# Substitutions in a minibinder against the BRCT domain of Thermosipho africanus DNA ligase

The binder covers a polar surface of loops and helices on the BRCT domain of Thermosipho africanus DNA ligase. It is a helical minibinder of 85 residues, and it meets this target through its second helix, its third helix and the loop between them.

Target sequence: KKSSKLAGLTFVITGKFNSFTREEVKEIIEKLGGKVTNTVSSKTDYLLVGEKPGSKYQKALELGVKIINEDEFKKMIID

Starting binder: SRADRRERRRLMRIVRILFRIIFNIIRYMERAGGIPEALQQMVQNIHNDLEQVRDGVFTLEEIREFIEEIIQNIRELIRLIRAAQ

Predicted structure:
Amino acid sequence: KKSSKLAGLTFVITGKFNSFTREEVKEIIEKLGGKVTNTVSSKTDYLLVGEKPGSKYQKALELGVKIINEDEFKKMIID
Amino acid sequence: SRADRRERRRLMRIVRILFRIIFNIIRYMERAGGIPEALQQMVQNIHNDLEQVRDGVFTLEEIREFIEEIIQNIRELIRLIRAAQ
């Protein structure tokens, strides 16, 4: 792995993005030391949300999980 | 592998069944006077979930987890529909 910028952080991904496929986002997160899971829980650090999100968006709101969009994600991964 | 491809086809058949269930629920509610406003976002969210699992690239375990979550959300939707009657 090249970097540990996202080490210890757990992401859930939902919706469709303009700049990335889901696979590309997952790969970027993992290469930077982060973890991607499929279920939103109290252990989730960020819900990364694209267009037409599903039930995971509401779950994140209910659990108080921080929600970020594609532009915020881009800023997070830029060094 | 052949076993992985067969399992993926089985899981996608389940997804198609779940699409039919959500469409039947929508039709039921429309015949009963329309989808209650409180439930419209939940219905849309479930439909979006189904599109994501159908169209996205996921491992078999991710698909199983996603399907399980969708089923739970459909069960909750049915419960709320019955409570509103």

Every structure and binding outcome here is computed, and nothing has been measured. Each design is made from the baseline, the best design so far, and compared with it. Substitutions always refer to the binder.

## N48I+V57R

In the binder's second helix, Asn48 rests against target Lys52 and Pro53 and hydrogen bonds to the Pro53 backbone. In the binder's loop, the Val57 backbone bonds to target Arg22. The N48I+V57R variant's predicted affinity for the target decreases.

Binder Ile48 touches target Lys52 and Gly54 but cannot hydrogen bond through its side chain. Binder Arg57 trades the backbone bond for a salt bridge with target Glu23, which apparently does not repay the losses.

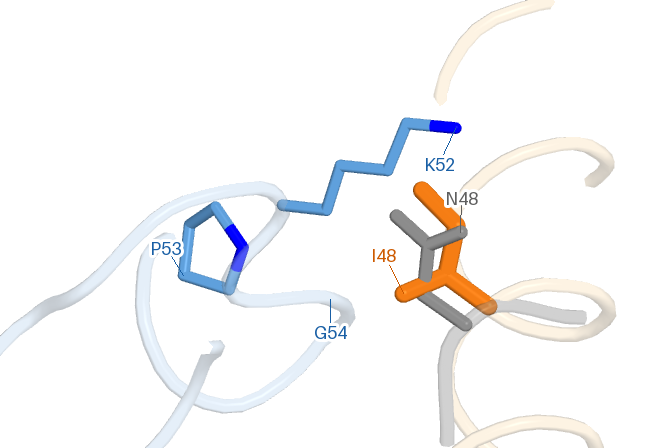
N48I beside target Lys52, Pro53 and Gly54, with the old side chain gray, the new one orange and target residues blue. The close-ups each come from a single predicted structure, whose polar contacts are dashed; the text counts only contacts that most of the models share.

## F58N+E65M

Binder Phe58, in the loop, lies against target Arg22, while binder Glu65, in the third helix, grazes target Asn38. Modeling suggests that, upon F58N+E65M, the binder loses much of its affinity.

Binder Asn58 finds no lasting partner, and Met65 only brushes target Thr39. Other binder residues lose their bonds to target Arg22 and Lys56. The ring may have steadied the arginine, though either substitution could be responsible.

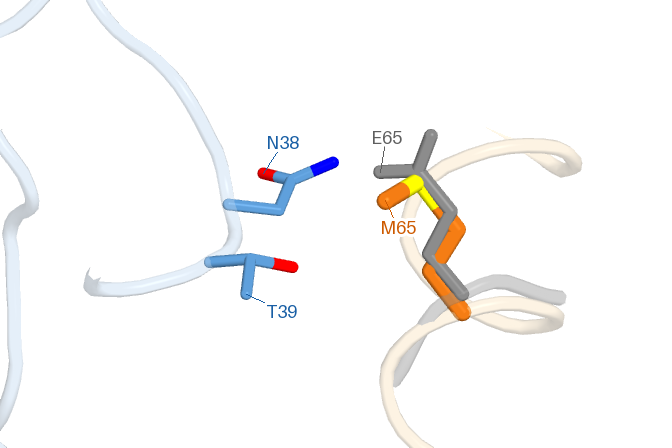
E65M beside target Asn38 and Thr39.

## F58I+E69M

This design replaces the same ring along with binder Glu69, a third-helix residue that hydrogen bonds to target Thr39 and pairs with target Lys56. In the presence of F58I+E69M, predicted binding appears greatly diminished.

Binder Ile58 scarcely reaches target Arg22, and Met69 leans on target Ser55 and Lys56 without polar bonds. Contacts elsewhere rearrange. Nonpolar bulk seems a poor exchange for the ring and the charge together.

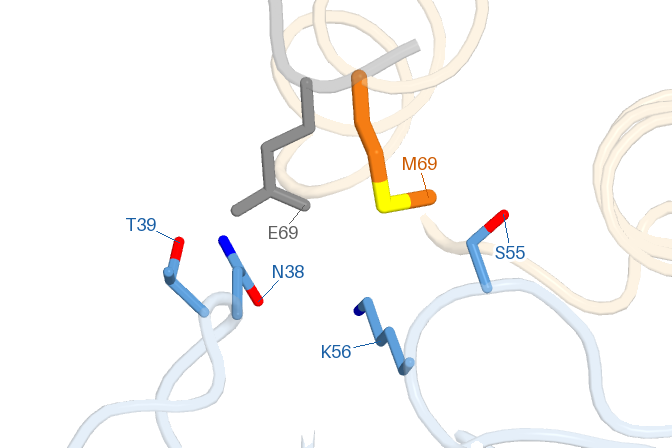
E69M beside target Asn38, Thr39, Ser55 and Lys56.

## E62N

From the third helix, binder Glu62 forms salt bridges with target Arg22 and Lys26 and touches target Asn38. The E62N variant's predicted affinity falls sharply.

The binder no longer settles into a reliable position. Asparagine is both shorter and neutral, so it probably cannot hold these basic residues as glutamate does.

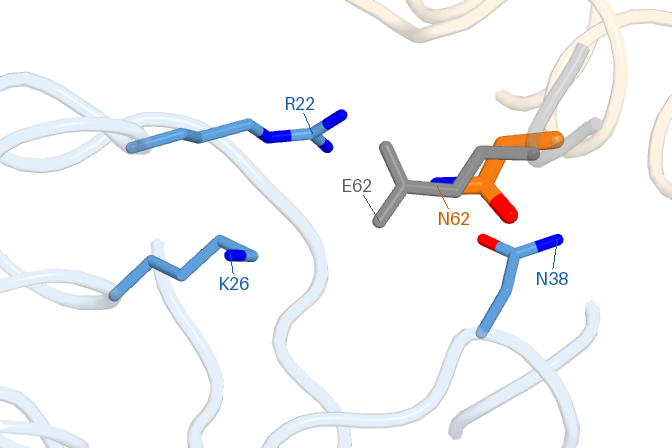
E62N beside target Arg22, Lys26 and Asn38.

## N45Y+V57D

Binder Asn45, in the second helix, touches target Gly54 and Ser55, and binder Val57 has its backbone bond to target Arg22. Modeling suggests that, upon N45Y+V57D, the binder gains affinity.

Binder Tyr45 spreads across target Pro53, Gly54, Ser55, Tyr57 and Gln58, while binder Asp57 only skims target Thr21, Arg22 and Glu23. Glycine leaves room for a flat ring, making the tyrosine a plausible but unisolated source of the gain. A few contacts fade, including binder Phe66 with target Lys56. This design becomes the baseline.

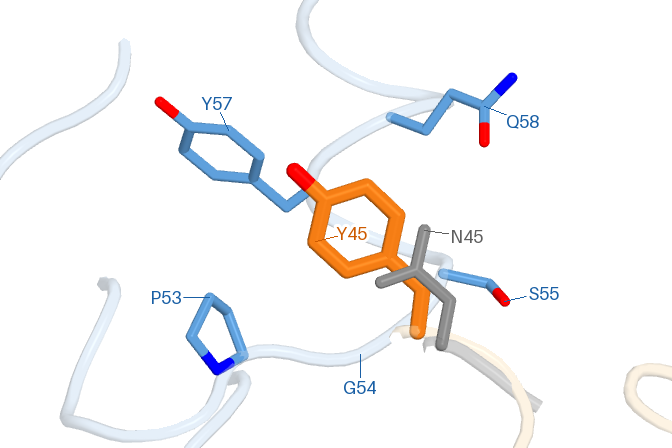
N45Y beside target Pro53, Gly54, Ser55, Tyr57 and Gln58.

## D49S+F66E

Binder Asp49, in the second helix, sits against target Gly54 and Ser55, bonding to the serine's backbone and side chain. Binder Phe66, in the third helix, now grazes target Lys56. With D49S+F66E, modeled binding appears far weaker.

No dependable arrangement of the complex emerges. A carboxylate suits the exposed backbone at the start of a target helix, so losing the aspartate may be costly, but the glutamate cannot be judged separately.

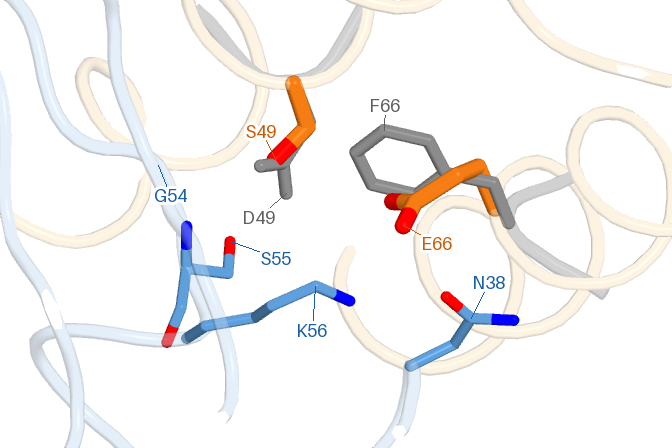
D49S+F66E overlaid on the earlier design's pose, beside target Asn38, Gly54, Ser55 and Lys56.

## F66M+E69S

Binder Phe66 lightly touches target Lys56, and binder Glu69 bonds to that lysine and to target Thr39. The F66M+E69S variant's computed affinity drops steeply.

Neither new side chain keeps hold of the target, and binder Glu62 loses its salt bridge with target Arg22. Leaving target Lys56 without an acidic partner may loosen the third helix.

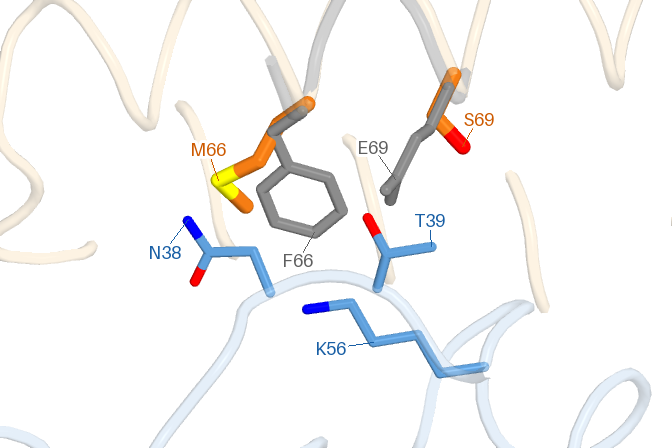
F66M+E69S beside target Asn38, Thr39 and Lys56.

## M42L+E51T

In the binder's second helix, Met42 has no regular target contact, while Glu51 pairs with target Lys52. Modeling suggests that, upon M42L+E51T, the binder suffers a large loss of affinity.

Its placement on the target becomes uncertain. Threonine removes the charge and, being beta-branched, suits helices poorly; the leucine might also alter the binder's internal packing.

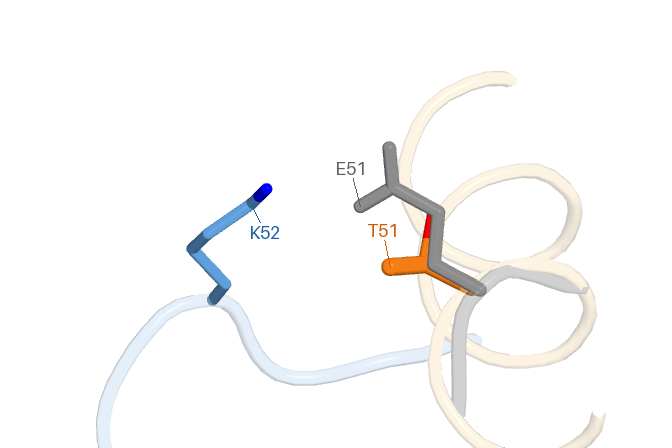
E51T overlaid on the earlier design's pose, beside target Lys52.

## V53I+Q72R

Neither binder Val53, in the second helix, nor binder Gln72, in the third, consistently touches the target. In the presence of V53I+Q72R, predicted binding appears enhanced.

The new residues also stay clear of the target, although binder Phe66 settles back against target Lys56. The contacts do little to explain the gain, which may arise within the binder. This design becomes the baseline.

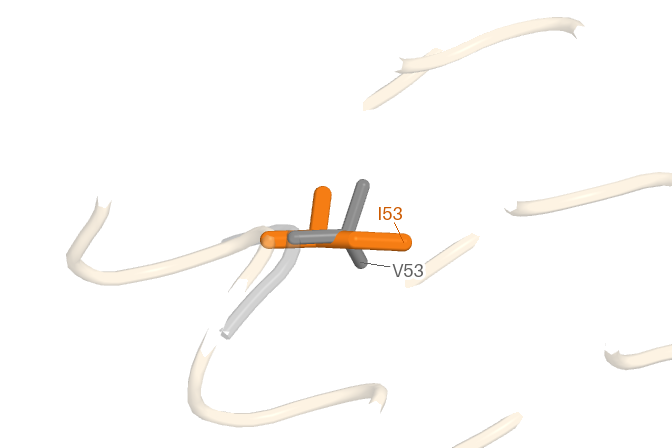
V53I, with no target residue near enough to draw.

## E51H+F58Y

Binder Glu51 pairs with target Lys52, and binder Phe58 rests on target Arg22. The E51H+F58Y variant's expected affinity decreases.

Binder Tyr58 preserves the packing against the arginine, but His51 loses touch with the target. The missing salt bridge is the more visible explanation, though the added hydroxyl could also matter.

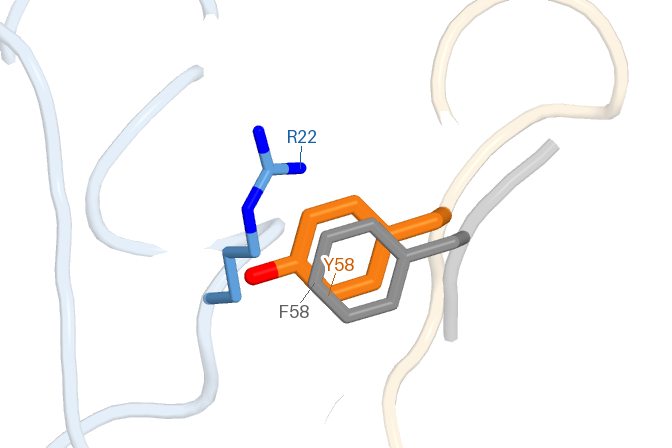
F58Y beside target Arg22.

## E62W+F66H

Binder Glu62 bridges target Arg22 and Lys26, and binder Phe66 lies against target Lys56. Modeling suggests that, upon E62W+F66H, affinity declines greatly.

Binder Trp62 covers the arginine but forms no salt bridge. Binder His66 touches target Asn38 and hydrogen bonds to Lys56, while contacts from the binder's second helix slip. Packing seems unable to replace charge pairing here.

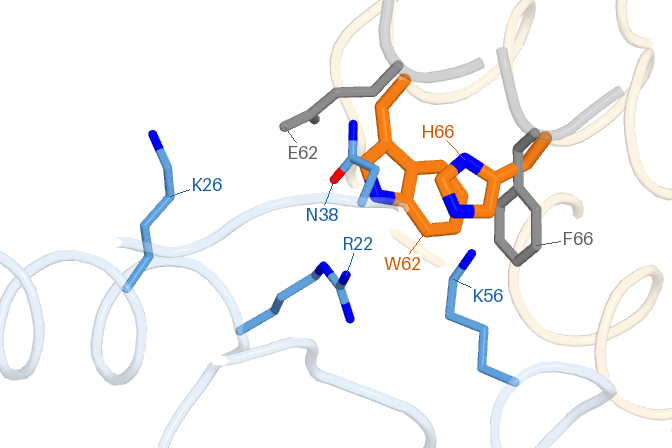
E62W+F66H beside target Arg22, Lys26, Asn38 and Lys56.

## D57K

Binder Asp57 sits at the edge of the interface, brushing target Thr21, Arg22 and Glu23. In the presence of D57K, modeled binding appears diminished.

Binder Lys57 lies against target Glu23 without forming a salt bridge. A positive charge may be unwelcome so near target Arg22, which would also fit the earlier design carrying arginine here.

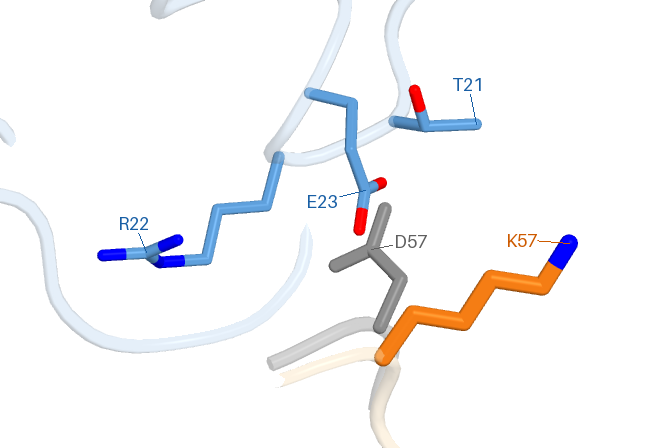
D57K beside target Thr21, Arg22 and Glu23.

## F66D

Binder Phe66 offers target Lys56 a nonpolar face. The F66D variant's predicted affinity increases.

Binder Asp66 forms a salt bridge with that lysine, taking over from binder Glu69, and hydrogen bonds to target Asn38. Binder Gln52 and Glu62 also gain packing against target Gly15 and Asn38, respectively. A short acid seems to satisfy both polar neighbors as a ring cannot. This design becomes the baseline.

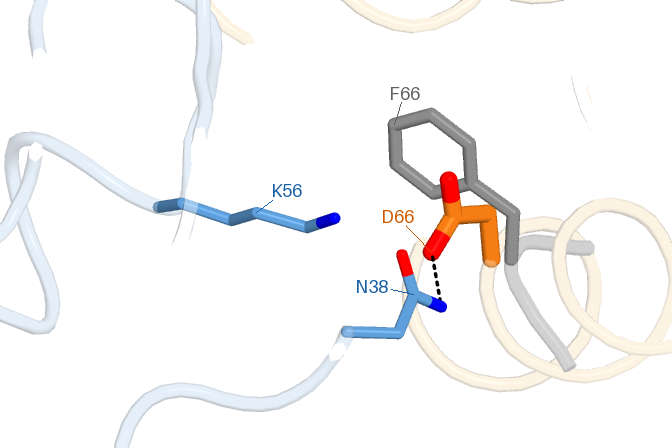
F66D beside target Asn38 and Lys56.

## F23R+N24R

Binder Phe23 and Asn24 lie in the first helix and make no sustained target contact. Modeling suggests that, upon F23R+N24R, the binder retains about the same affinity.

Neither arginine engages the target, which probably explains the tolerance, although binder Asp57 loses a hydrogen bond that it makes in the baseline to the backbone of target Glu23. The pair is not carried forward.

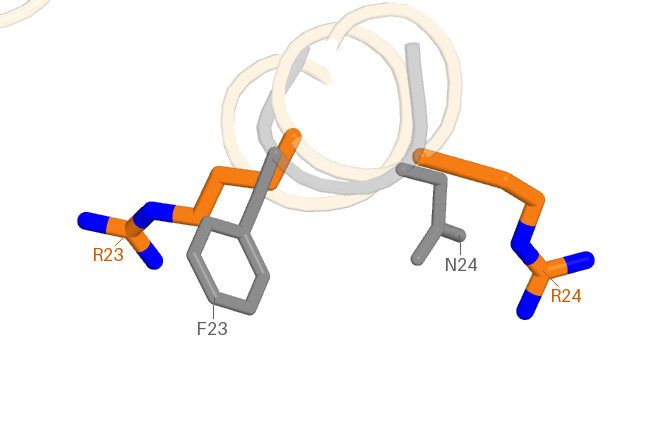
F23R+N24R, with no target residue close enough to show.

## D66H

Binder Asp66 links target Asn38 and Lys56. With D66H, predicted binding appears greatly diminished.

Binder His66 merely rests on the asparagine, and binder Glu62 loses contact with it. Binder Glu69 resumes its salt bridge with target Lys56, yet this apparently cannot replace the aspartate's bonds.

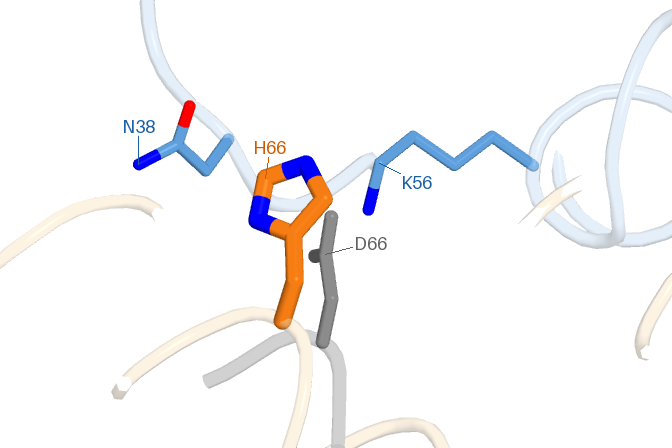
D66H beside target Asn38 and Lys56.

## D57E+E62Q

Binder Asp57 bonds to the backbone of target Glu23, despite their like charges. Binder Glu62 pairs with target Arg22 and Lys26 and touches Asn38. The D57E+E62Q variant's modeled affinity decreases.

Binder Glu57 drifts out of contact, and Gln62 keeps only the packing against target Asn38. The lost salt bridges probably matter, though the complex holds together, unlike with asparagine, hinting that length counts too.

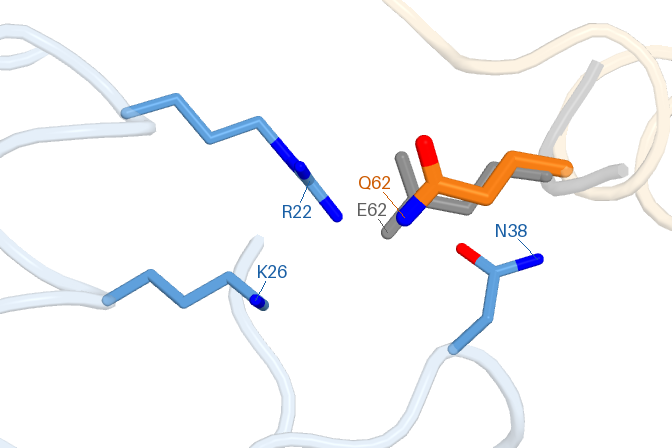
E62Q beside target Arg22, Lys26 and Asn38.

## E51Q+E65R

Binder Glu51 pairs with target Lys52, and binder Glu65 now hydrogen bonds to target Asn38. Modeling suggests that, upon E51Q+E65R, the binder loses affinity.

Binder Gln51 has no stable partner, and Arg65 hardly reaches the asparagine. Both substitutions remove a polar bond and make the binder more positive, which likely suits this basic surface poorly.

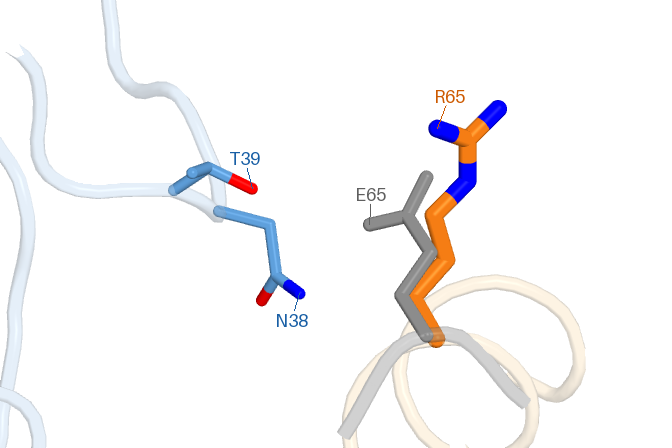
E65R beside target Asn38 and Thr39.

## D66M

Binder Asp66 hydrogen bonds to target Asn38 and pairs with target Lys56. In the presence of D66M, computed binding appears much weaker.

Binder Met66 only brushes the asparagine, and binder Gln52 and Asp57 each lose a contact. As with phenylalanine and histidine, a larger, uncharged side chain seems unable to serve both target residues.

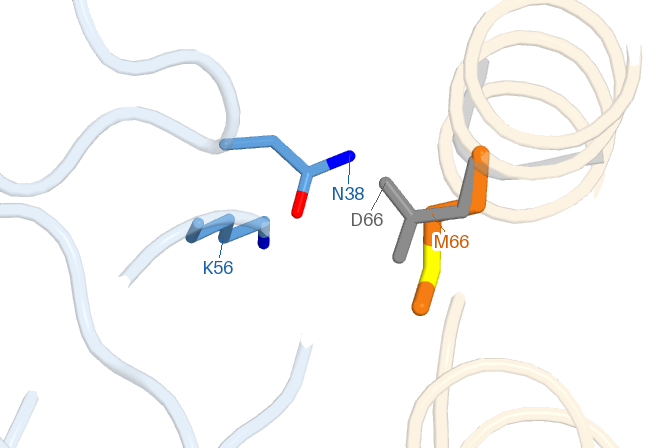
D66M beside target Asn38 and Lys56.

## The final design

The best design carries N45Y+V53I+V57D+F66D+Q72R. It is predicted to bind far better than the starting binder, with a confidently modeled interface.

Final binder: SRADRRERRRLMRIVRILFRIIFNIIRYMERAGGIPEALQQMVQYIHNDLEQIRDGDFTLEEIREDIEEIIRNIRELIRLIRAAQ

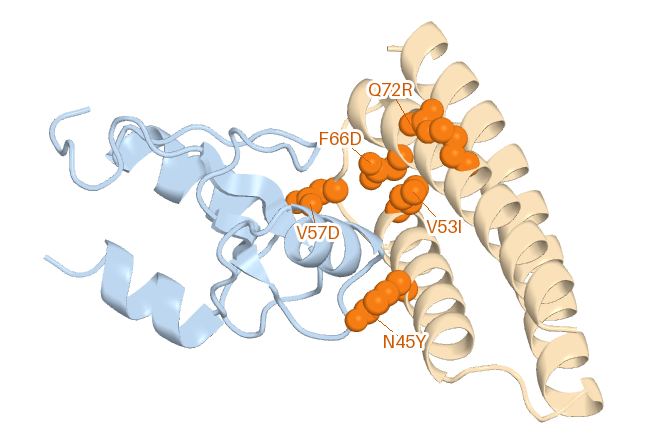
The whole final complex, with the target pale blue, the binder pale orange and the side chains that differ from the start as orange spheres.

## What this target wants from a binder

The predictions favor acids facing the target's basic residues. The clearest cases, supported by single substitutions, are binder Glu62 against target Arg22 and Lys26, and binder Asp66 between target Asn38 and Lys56. Paired substitutions also support keeping binder Glu51 by target Lys52, binder Asp49 by target Ser55 and binder Glu65 by target Asn38.

The models favor flat rings at binder position 45, over the target's Pro53 to Gln58 stretch, and at binder position 58, against target Arg22, though neither effect is isolated. Binder Asn48 and Gln52 supply polar side chains that bond to the target's backbone, and binder Asn73 bonds to target Ser55.

The predictions argue against neutralizing the interface acids, trading polar bonds for nonpolar bulk, or placing a positive charge at binder position 57, where aspartate fares better than lysine.